The target is a bacterial protein-tyrosine-phosphatase.

Target sequence: MKILMVCLGNICRSPLAEGIMKTKMPGNFVVDSAGTISMHEGEYPDKRAIKTAANHNIDISKQRSRPITRKDFETFDKIYCMDIDVLQDVVSKTRYEEERQKVSLFLEVLGDHENAEVPDPYWGDMSDFEKVFQLLDRGCDAIKNQISQS

Starting nanobody binder, numbered sequentially along the chain: EVQLVESGGGVVQPGRSLRLSCAASGFTISIYLIHWVRQAPGKGLEWIGNILHKSSTYYNPSLKSLVTISRDDSTNTLYLQMNSLRAEDTAIYYCARGAGSRRRGRRGSYDSWGKGTLVTVSS

Predicted structure:
Amino acid sequence: MKILMVCLGNICRSPLAEGIMKTKMPGNFVVDSAGTISMHEGEYPDKRAIKTAANHNIDISKQRSRPITRKDFETFDKIYCMDIDVLQDVVSKTRYEEERQKVSLFLEVLGDHENAEVPDPYWGDMSDFEKVFQLLDRGCDAIKNQISQS
Amino acid sequence: EVQLVESGGGVVQPGRSLRLSCAASGFTISIYLIHWVRQAPGKGLEWIGNILHKSSTYYNPSLKSLVTISRDDSTNTLYLQMNSLRAEDTAIYYCARGAGSRRRGRRGSYDSWGKGTLVTVSS
Repeated sequence: MKILMVCLGNICRSPLAEGIMKTKMPGNFVVDSAGTISMHEGEYPDKRAIKTAANHNIDISKQRSRPITRKDFETFDKIYCMDIDVLQDVVSKTRYEEERQKVSLFLEVLGDHENAEVPDPYWGDMSDFEKVFQLLDRGCDAIKNQISQS
Repeated sequence: EVQLVESGGGVVQPGRSLRLSCAASGFTISIYLIHWVRQAPGKGLEWIGNILHKSSTYYNPSLKSLVTISRDDSTNTLYLQMNSLRAEDTAIYYCARGAGSRRRGRRGSYDSWGKGTLVTVSS
């Protein structure tokens, strides 16, 4: 199974989600991340995201930002968007029902409408990054359990 | 041609309920994120909520207890149920089709708009 994590810039939320999900899934799973904008294409994750992951023994430092492409809808089985604005953008890029069915809101798996969005920590500090890490960790556990039950 | 047509507005007494409709044509509403937004006199756009392509609904926290969004795919129609209406709910109400990665409170987040339906809450 191939899983894509998507946020706006692919430097904070989705690199963390990719790193976390890789630690929870078998080695035959492919996990990747992308952004809805190209502003940071080729950049490493935000240093604060790298530090936060490292504090949890997860190395995301080799990842590079990239925009989502049409090929991603062919390649990936599941596409998880960090917030509703990202979801709107990704859904607008789909052409077929089969593609749209792959796309969902990341925290929806938790079933809590009040916590359905992963906040963007970019304008925050290290405590905001840790809160985001904890949300992503919970979401990744729930996704793992959902896939194991199907 | 993509069109969104709101209806059901009018004058309503405080404390009453009102259901707005948004008839879509030229596209299937279930394949997009569709939003309700409003603009009170002299104010900016306020995002009310949306319904996702997979039918989950999300709301502005300040309005969550007062509104319900639903969609009837067989009639290609979106609804906004509003309860316990107050004078501050007086506004033009729009349905809008989501596109791009813009903020929900900005016109650039939407690629199609209705002309709006006026709701006046007045005794």

All structures and outcomes here are computed predictions, and none has been checked by experiment.

What do Tyr58Ser in the binder's CDR2 and Ala99Leu in its CDR3 do to the starting design?

Result: The pair is predicted to destabilize the complex strongly. Tyr58 normally rests against target Ile84, Leu105 and Ala116 and hydrogen-bonds to Glu108, while the Ala99 backbone bonds to target Gln88. The variant cannot be placed reliably, perhaps through loss of the ring or crowding by leucine.

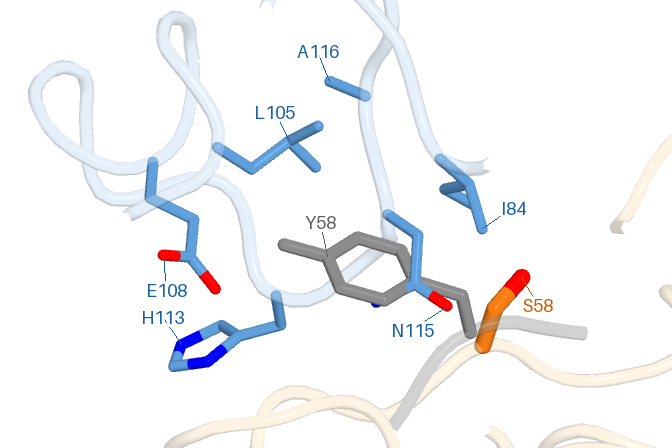
Tyr58Ser, with the old side chain gray, the new one orange, and target Ile84, Leu105, Glu108 and Ala116 among the blue residues. These views use one predicted model apiece and draw its polar contacts as dashes; some don't hold up in repeat predictions, and the text doesn't count them.

How does the starting design respond to Leu33Tyr in CDR1 with Arg102Tyr and Ser109Ala in CDR3?

Result: A large destabilization is predicted, leaving the binding arrangement uncertain. Leu33 fits against target Leu87, Gln88 and Val91, where tyrosine may be too bulky. Arg102 only grazes target Asp85, and Ser109 bonds to target Gln88 through its own backbone, but neither mutation can be cleared of blame.

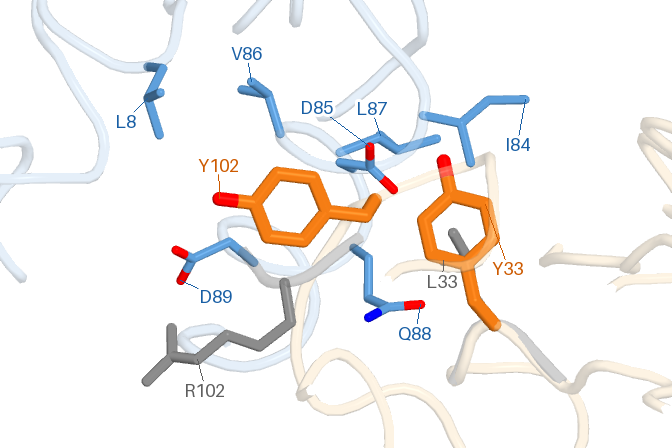
Leu33Tyr and Arg102Tyr overlaid on the earlier pose, near target residues Ile84 through Asp89.

What follows from Lys54Asn in CDR2 with Arg104Lys and Ser109Tyr in CDR3?

Result: This variant is predicted to destabilize the complex. Lys54 originally hydrogen-bonds to the backbone of target Gln101 and Val103, and Arg104 forms salt bridges with target Asp85 and Glu117. Shorter replacements might miss these partners, or tyrosine might disturb the bond to target Gln88, but no dependable structure emerges to settle it.

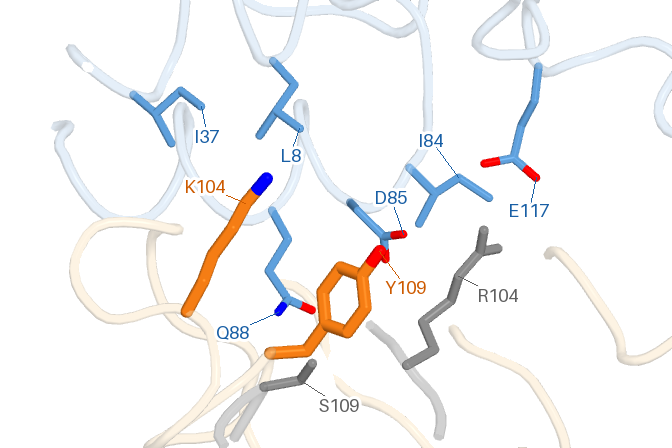
Arg104Lys and Ser109Tyr overlaid on the earlier pose, with target Ile84, Asp85, Gln88 and Glu117.

What is the effect of Ile29Phe alone, in CDR1?

Result: It is predicted to destabilize the complex greatly. Ile29 has no lasting contact with the target and the variant has no trustworthy placement, so contacts do not explain this. The larger ring may reshape CDR1.

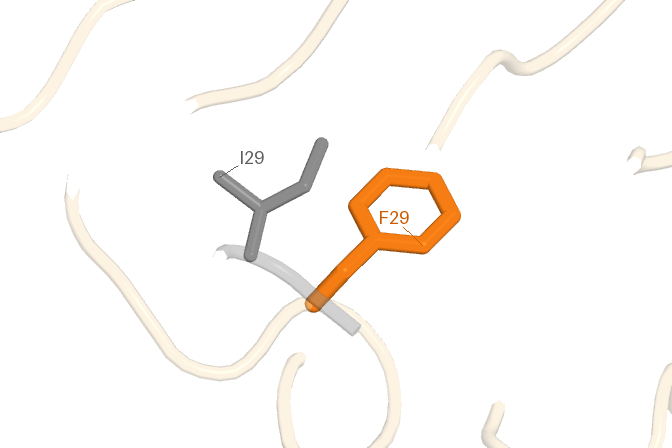
Ile29Phe, with no target residue near enough to draw.

How does His53Tyr in CDR2 fare?

Result: The prediction is a much less stable complex, so the starting design is still the running best. His53 nestles among target Leu87, Val91 and Arg100 and hydrogen-bonds to the backbone of Arg100 and Val103. Tyrosine, longer and lacking ring nitrogens, probably cannot do both jobs, though its own position is unresolved.

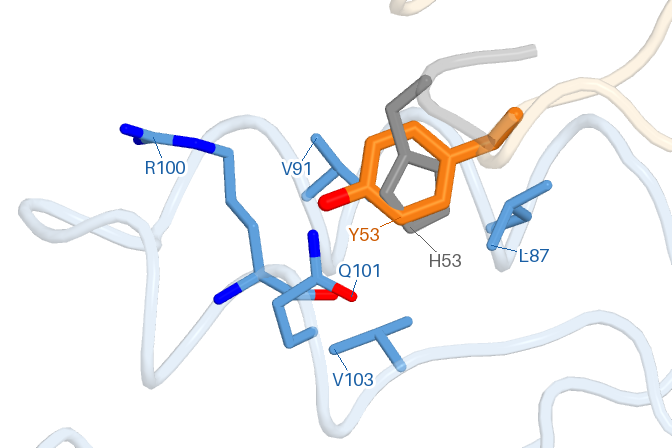
His53Tyr among target Leu87, Val91, Arg100, Gln101 and Val103.

What happens with Ser109Gly in CDR3?

Result: The mutation is predicted to stabilize the complex and gives a new running best. Position 109 loses its backbone bond to target Gln88 and only brushes Asp85, while the binder shifts. Leu33 trades target Val91 for Ile84 and gains a backbone bond to Gln88, and Lys54 gains a hydrogen bond to target Ser104. Binder His35 and Tyr58 release target Gln88 and Ile84, respectively. Glycine's flexibility may permit this resettling.

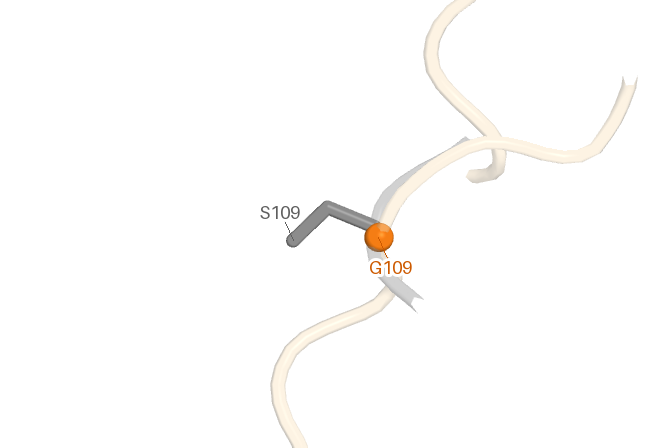
Ser109Gly, with the old binder overlaid on the new pose and no target residue within drawing range.

With Gly109 carried forward, what does Ser56Thr in CDR2 do?

Result: Predicted stability is about the same, and the mutation is not kept. Threonine preserves the hydrogen bond to target Glu108 and adds packing against it, plausibly through its methyl group. Binder Lys54 also picks up a bond to the backbone of target Val103, without evident net benefit.

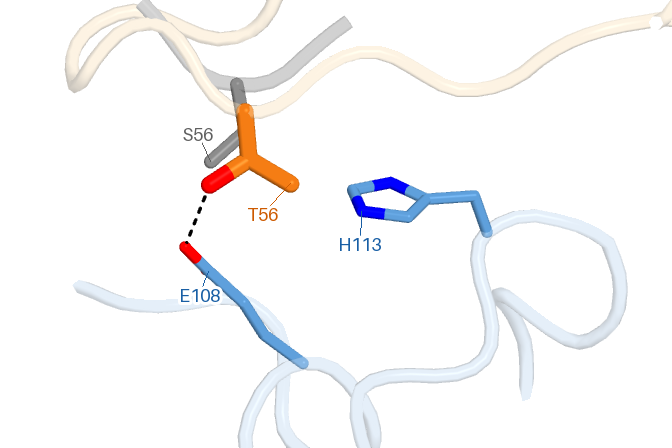
Ser56Thr beside target Glu108 and His113.

How does Leu33Val in CDR1 compare with the running best?

Result: Valine is predicted to stabilize the complex and is carried forward. It gives up target Leu87 but retains packing with Ile84 and Gln88, along with the backbone bond to Gln88. Binder Lys54 gains a bond to the backbone of target Val103. A smaller side chain may let CDR1 sit more comfortably against this helix.

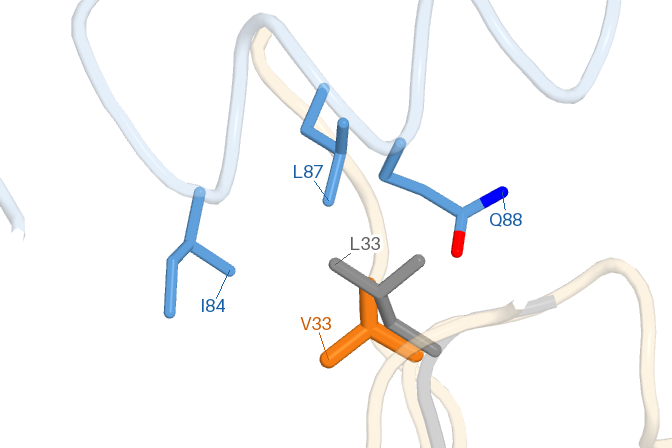
Leu33Val beside target Ile84, Leu87 and Gln88.

What comes of pairing Ile34Met in CDR1 with Ser56Thr?

Result: Together they are predicted to stabilize the complex, and both join the running best. Thr56 again adds packing to its bond with target Glu108, and the backbone of binder Ile31 gains a bond to target Gln88. Position 34 has no persistent target contact before or after. Since Ser56Thr alone was neutral earlier, methionine may help indirectly, but it is never tested separately.

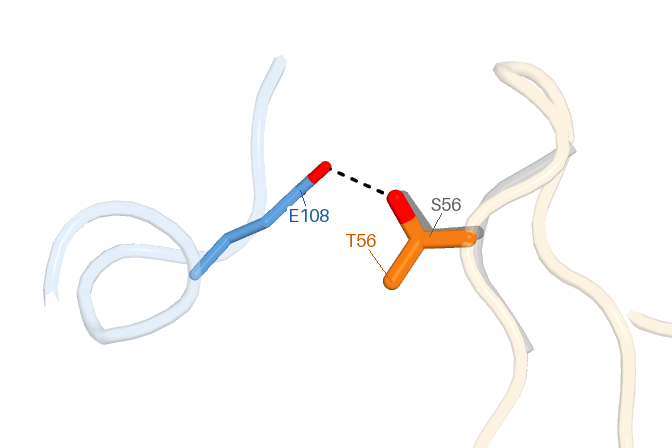
Ser56Thr beside target Glu108.

What about Ile31Glu, Leu52Ile and Gly98Asn, one in each CDR?

Result: The trio is predicted to destabilize the complex severely, and no reliable arrangement is found. In the running best, Ile31 leans on target Arg100, Leu52 lies against target Leu87 and Leu105, and Gly98 skims target Gln88. New charge, altered branching or added bulk could each spoil the fit.

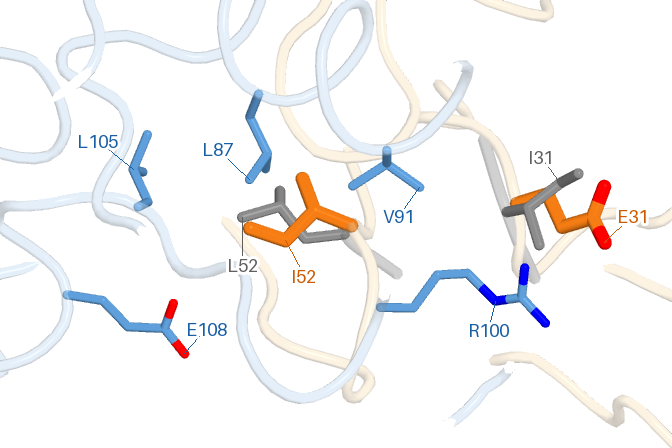
Leu52Ile and Ile31Glu overlaid on the earlier pose, with target Leu87, Val91, Arg100 and Leu105.

What does the reversal Gly109Ser do in CDR3 now?

Result: Predicted stability is essentially unchanged, so Gly109 stays. Neither residue holds a target contact here, although binder framework residue Pro61 now meets target Glu114. Glycine's earlier advantage apparently depends on the surrounding sequence.

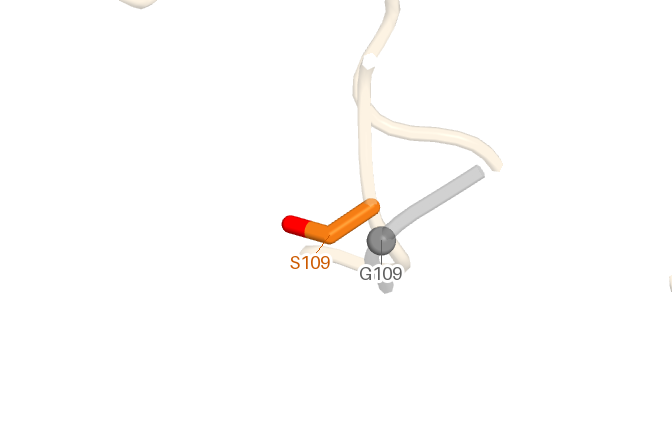
Gly109Ser, with no target residue close enough to show.

How does the complex respond to Lys54Ile in CDR2?

Result: Isoleucine is predicted to destabilize it. Lys54 lies along target Gln101 and hydrogen-bonds to Ser104 and the backbone of Gln101 and Val103, whereas isoleucine makes only glancing contacts. Binder Thr57 also loses its backbone bond to target His113. These polar losses probably outweigh new packing between binder Leu52 and target Ile84.

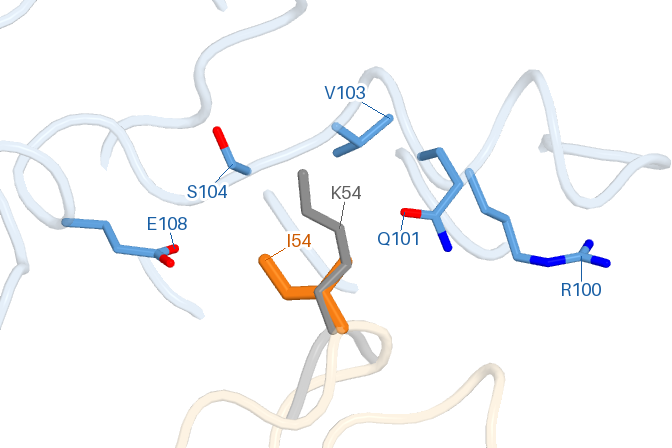
Lys54Ile near target Gln101, Val103, Ser104 and Glu108.

What is the outcome of Ser55Gly in CDR2 with Gly98Ser and Ser101Arg in CDR3?

Result: The combination is predicted to stabilize the complex, and all three are kept. Ser98 settles against target Gln88, which glycine hardly reached. Arg101 keeps the backbone bond to target Asp89 but loses serine's side-chain bond, and no salt bridge appears. Position 55 remains without a regular target partner. Fuller packing or a relaxed CDR2 turn might help, but the contributions cannot be separated.

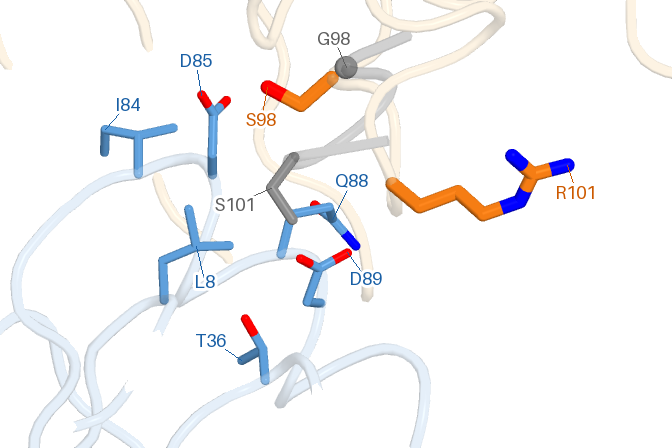
Ser101Arg and Gly98Ser with target Ile84, Asp85, Gln88 and Asp89.

What happens when Val33Leu in CDR1 accompanies Gly108Glu in CDR3?

Result: This pair is predicted to destabilize the complex sharply. Leucine adds packing with target Leu87 and Gln88, yet binder Ile31 loses its backbone bond to Gln88. Replacing binder Gly108 removes its backbone bond to target Asp85, an acid that may also repel glutamate. Valine's earlier advantage suggests leucine shares the blame.

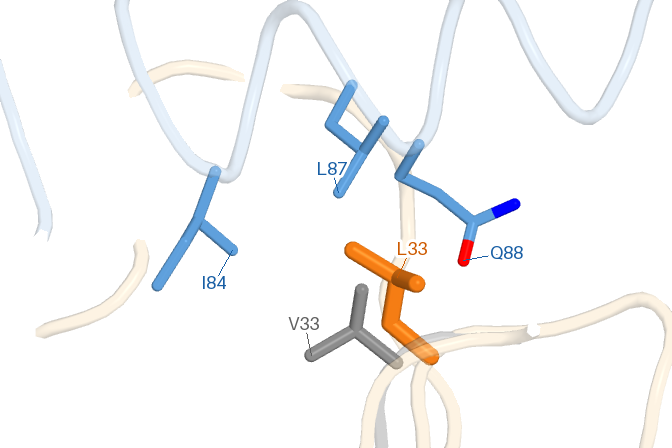
Val33Leu beside target Ile84, Leu87 and Gln88.

How does Tyr58Trp in CDR2 fare?

Result: Tryptophan is predicted to destabilize the complex, so tyrosine stays. The larger ring keeps target Leu105 and Ala116 but exchanges His113 for Glu108 and Asn115, while binder Leu52 also reaches target Glu108. Tyrosine may simply match this surface better.

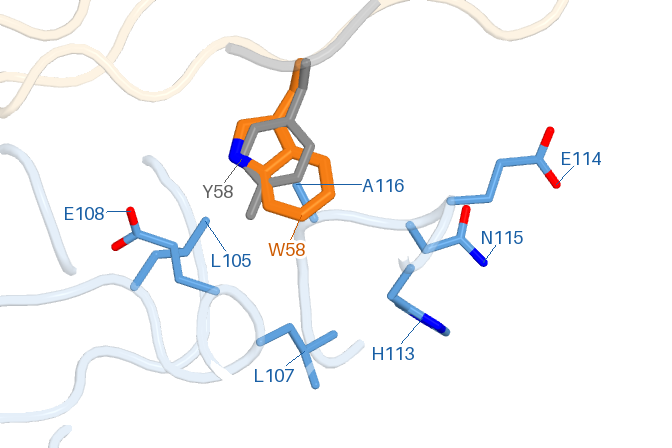
Tyr58Trp with target Leu105, Glu108, His113, Asn115 and Ala116.

The overall best design carries Leu33Val, Ile34Met, Ser55Gly, Ser56Thr, Gly98Ser, Ser101Arg and Ser109Gly. Its interface is modelled with confidence, and its complex is predicted to be far more stable than the starting one.

Final sequence: EVQLVESGGGVVQPGRSLRLSCAASGFTISIYVMHWVRQAPGKGLEWIGNILHKGTTYYNPSLKSLVTISRDDSTNTLYLQMNSLRAEDTAIYYCARSAGRRRRGRRGGYDSWGKGTLVTVSS

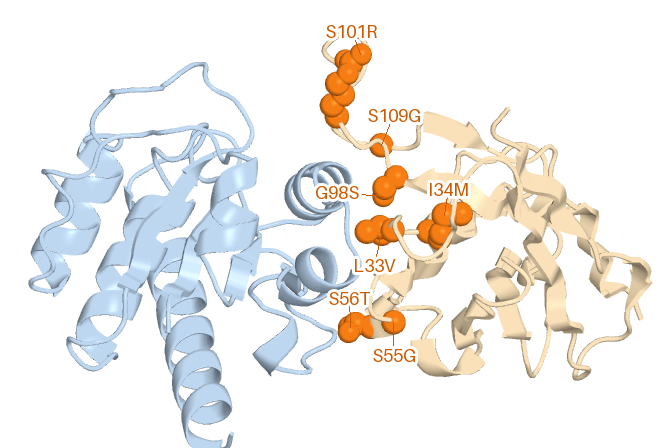
The final complex, with the target pale blue, the binder pale orange and side chains that differ from the start as orange spheres.

Against this target, the predictions favor a CDR2 that combines packing with hydrogen bonds. Binder His53 and Lys54 bond to the target backbone around Arg100 to Val103, and a small hydroxyl side chain at position 56 meets target Glu108. The binder's aliphatic Leu52 and aromatic Tyr58 cover target Leu105.

Along the target helix from Ile84 to Val91, they favor a compact valine at binder position 33, with backbone bonds from binder positions 31 and 33 to Gln88, 101 to Asp89, and Gly108 to Asp85.

They disfavor larger aromatic side chains at binder positions 29, 53 and 58, and isoleucine in place of Lys54. Tyrosine at binder position 33 and glutamate at 31 or 108 are also suspect, though each appears only alongside other mutations.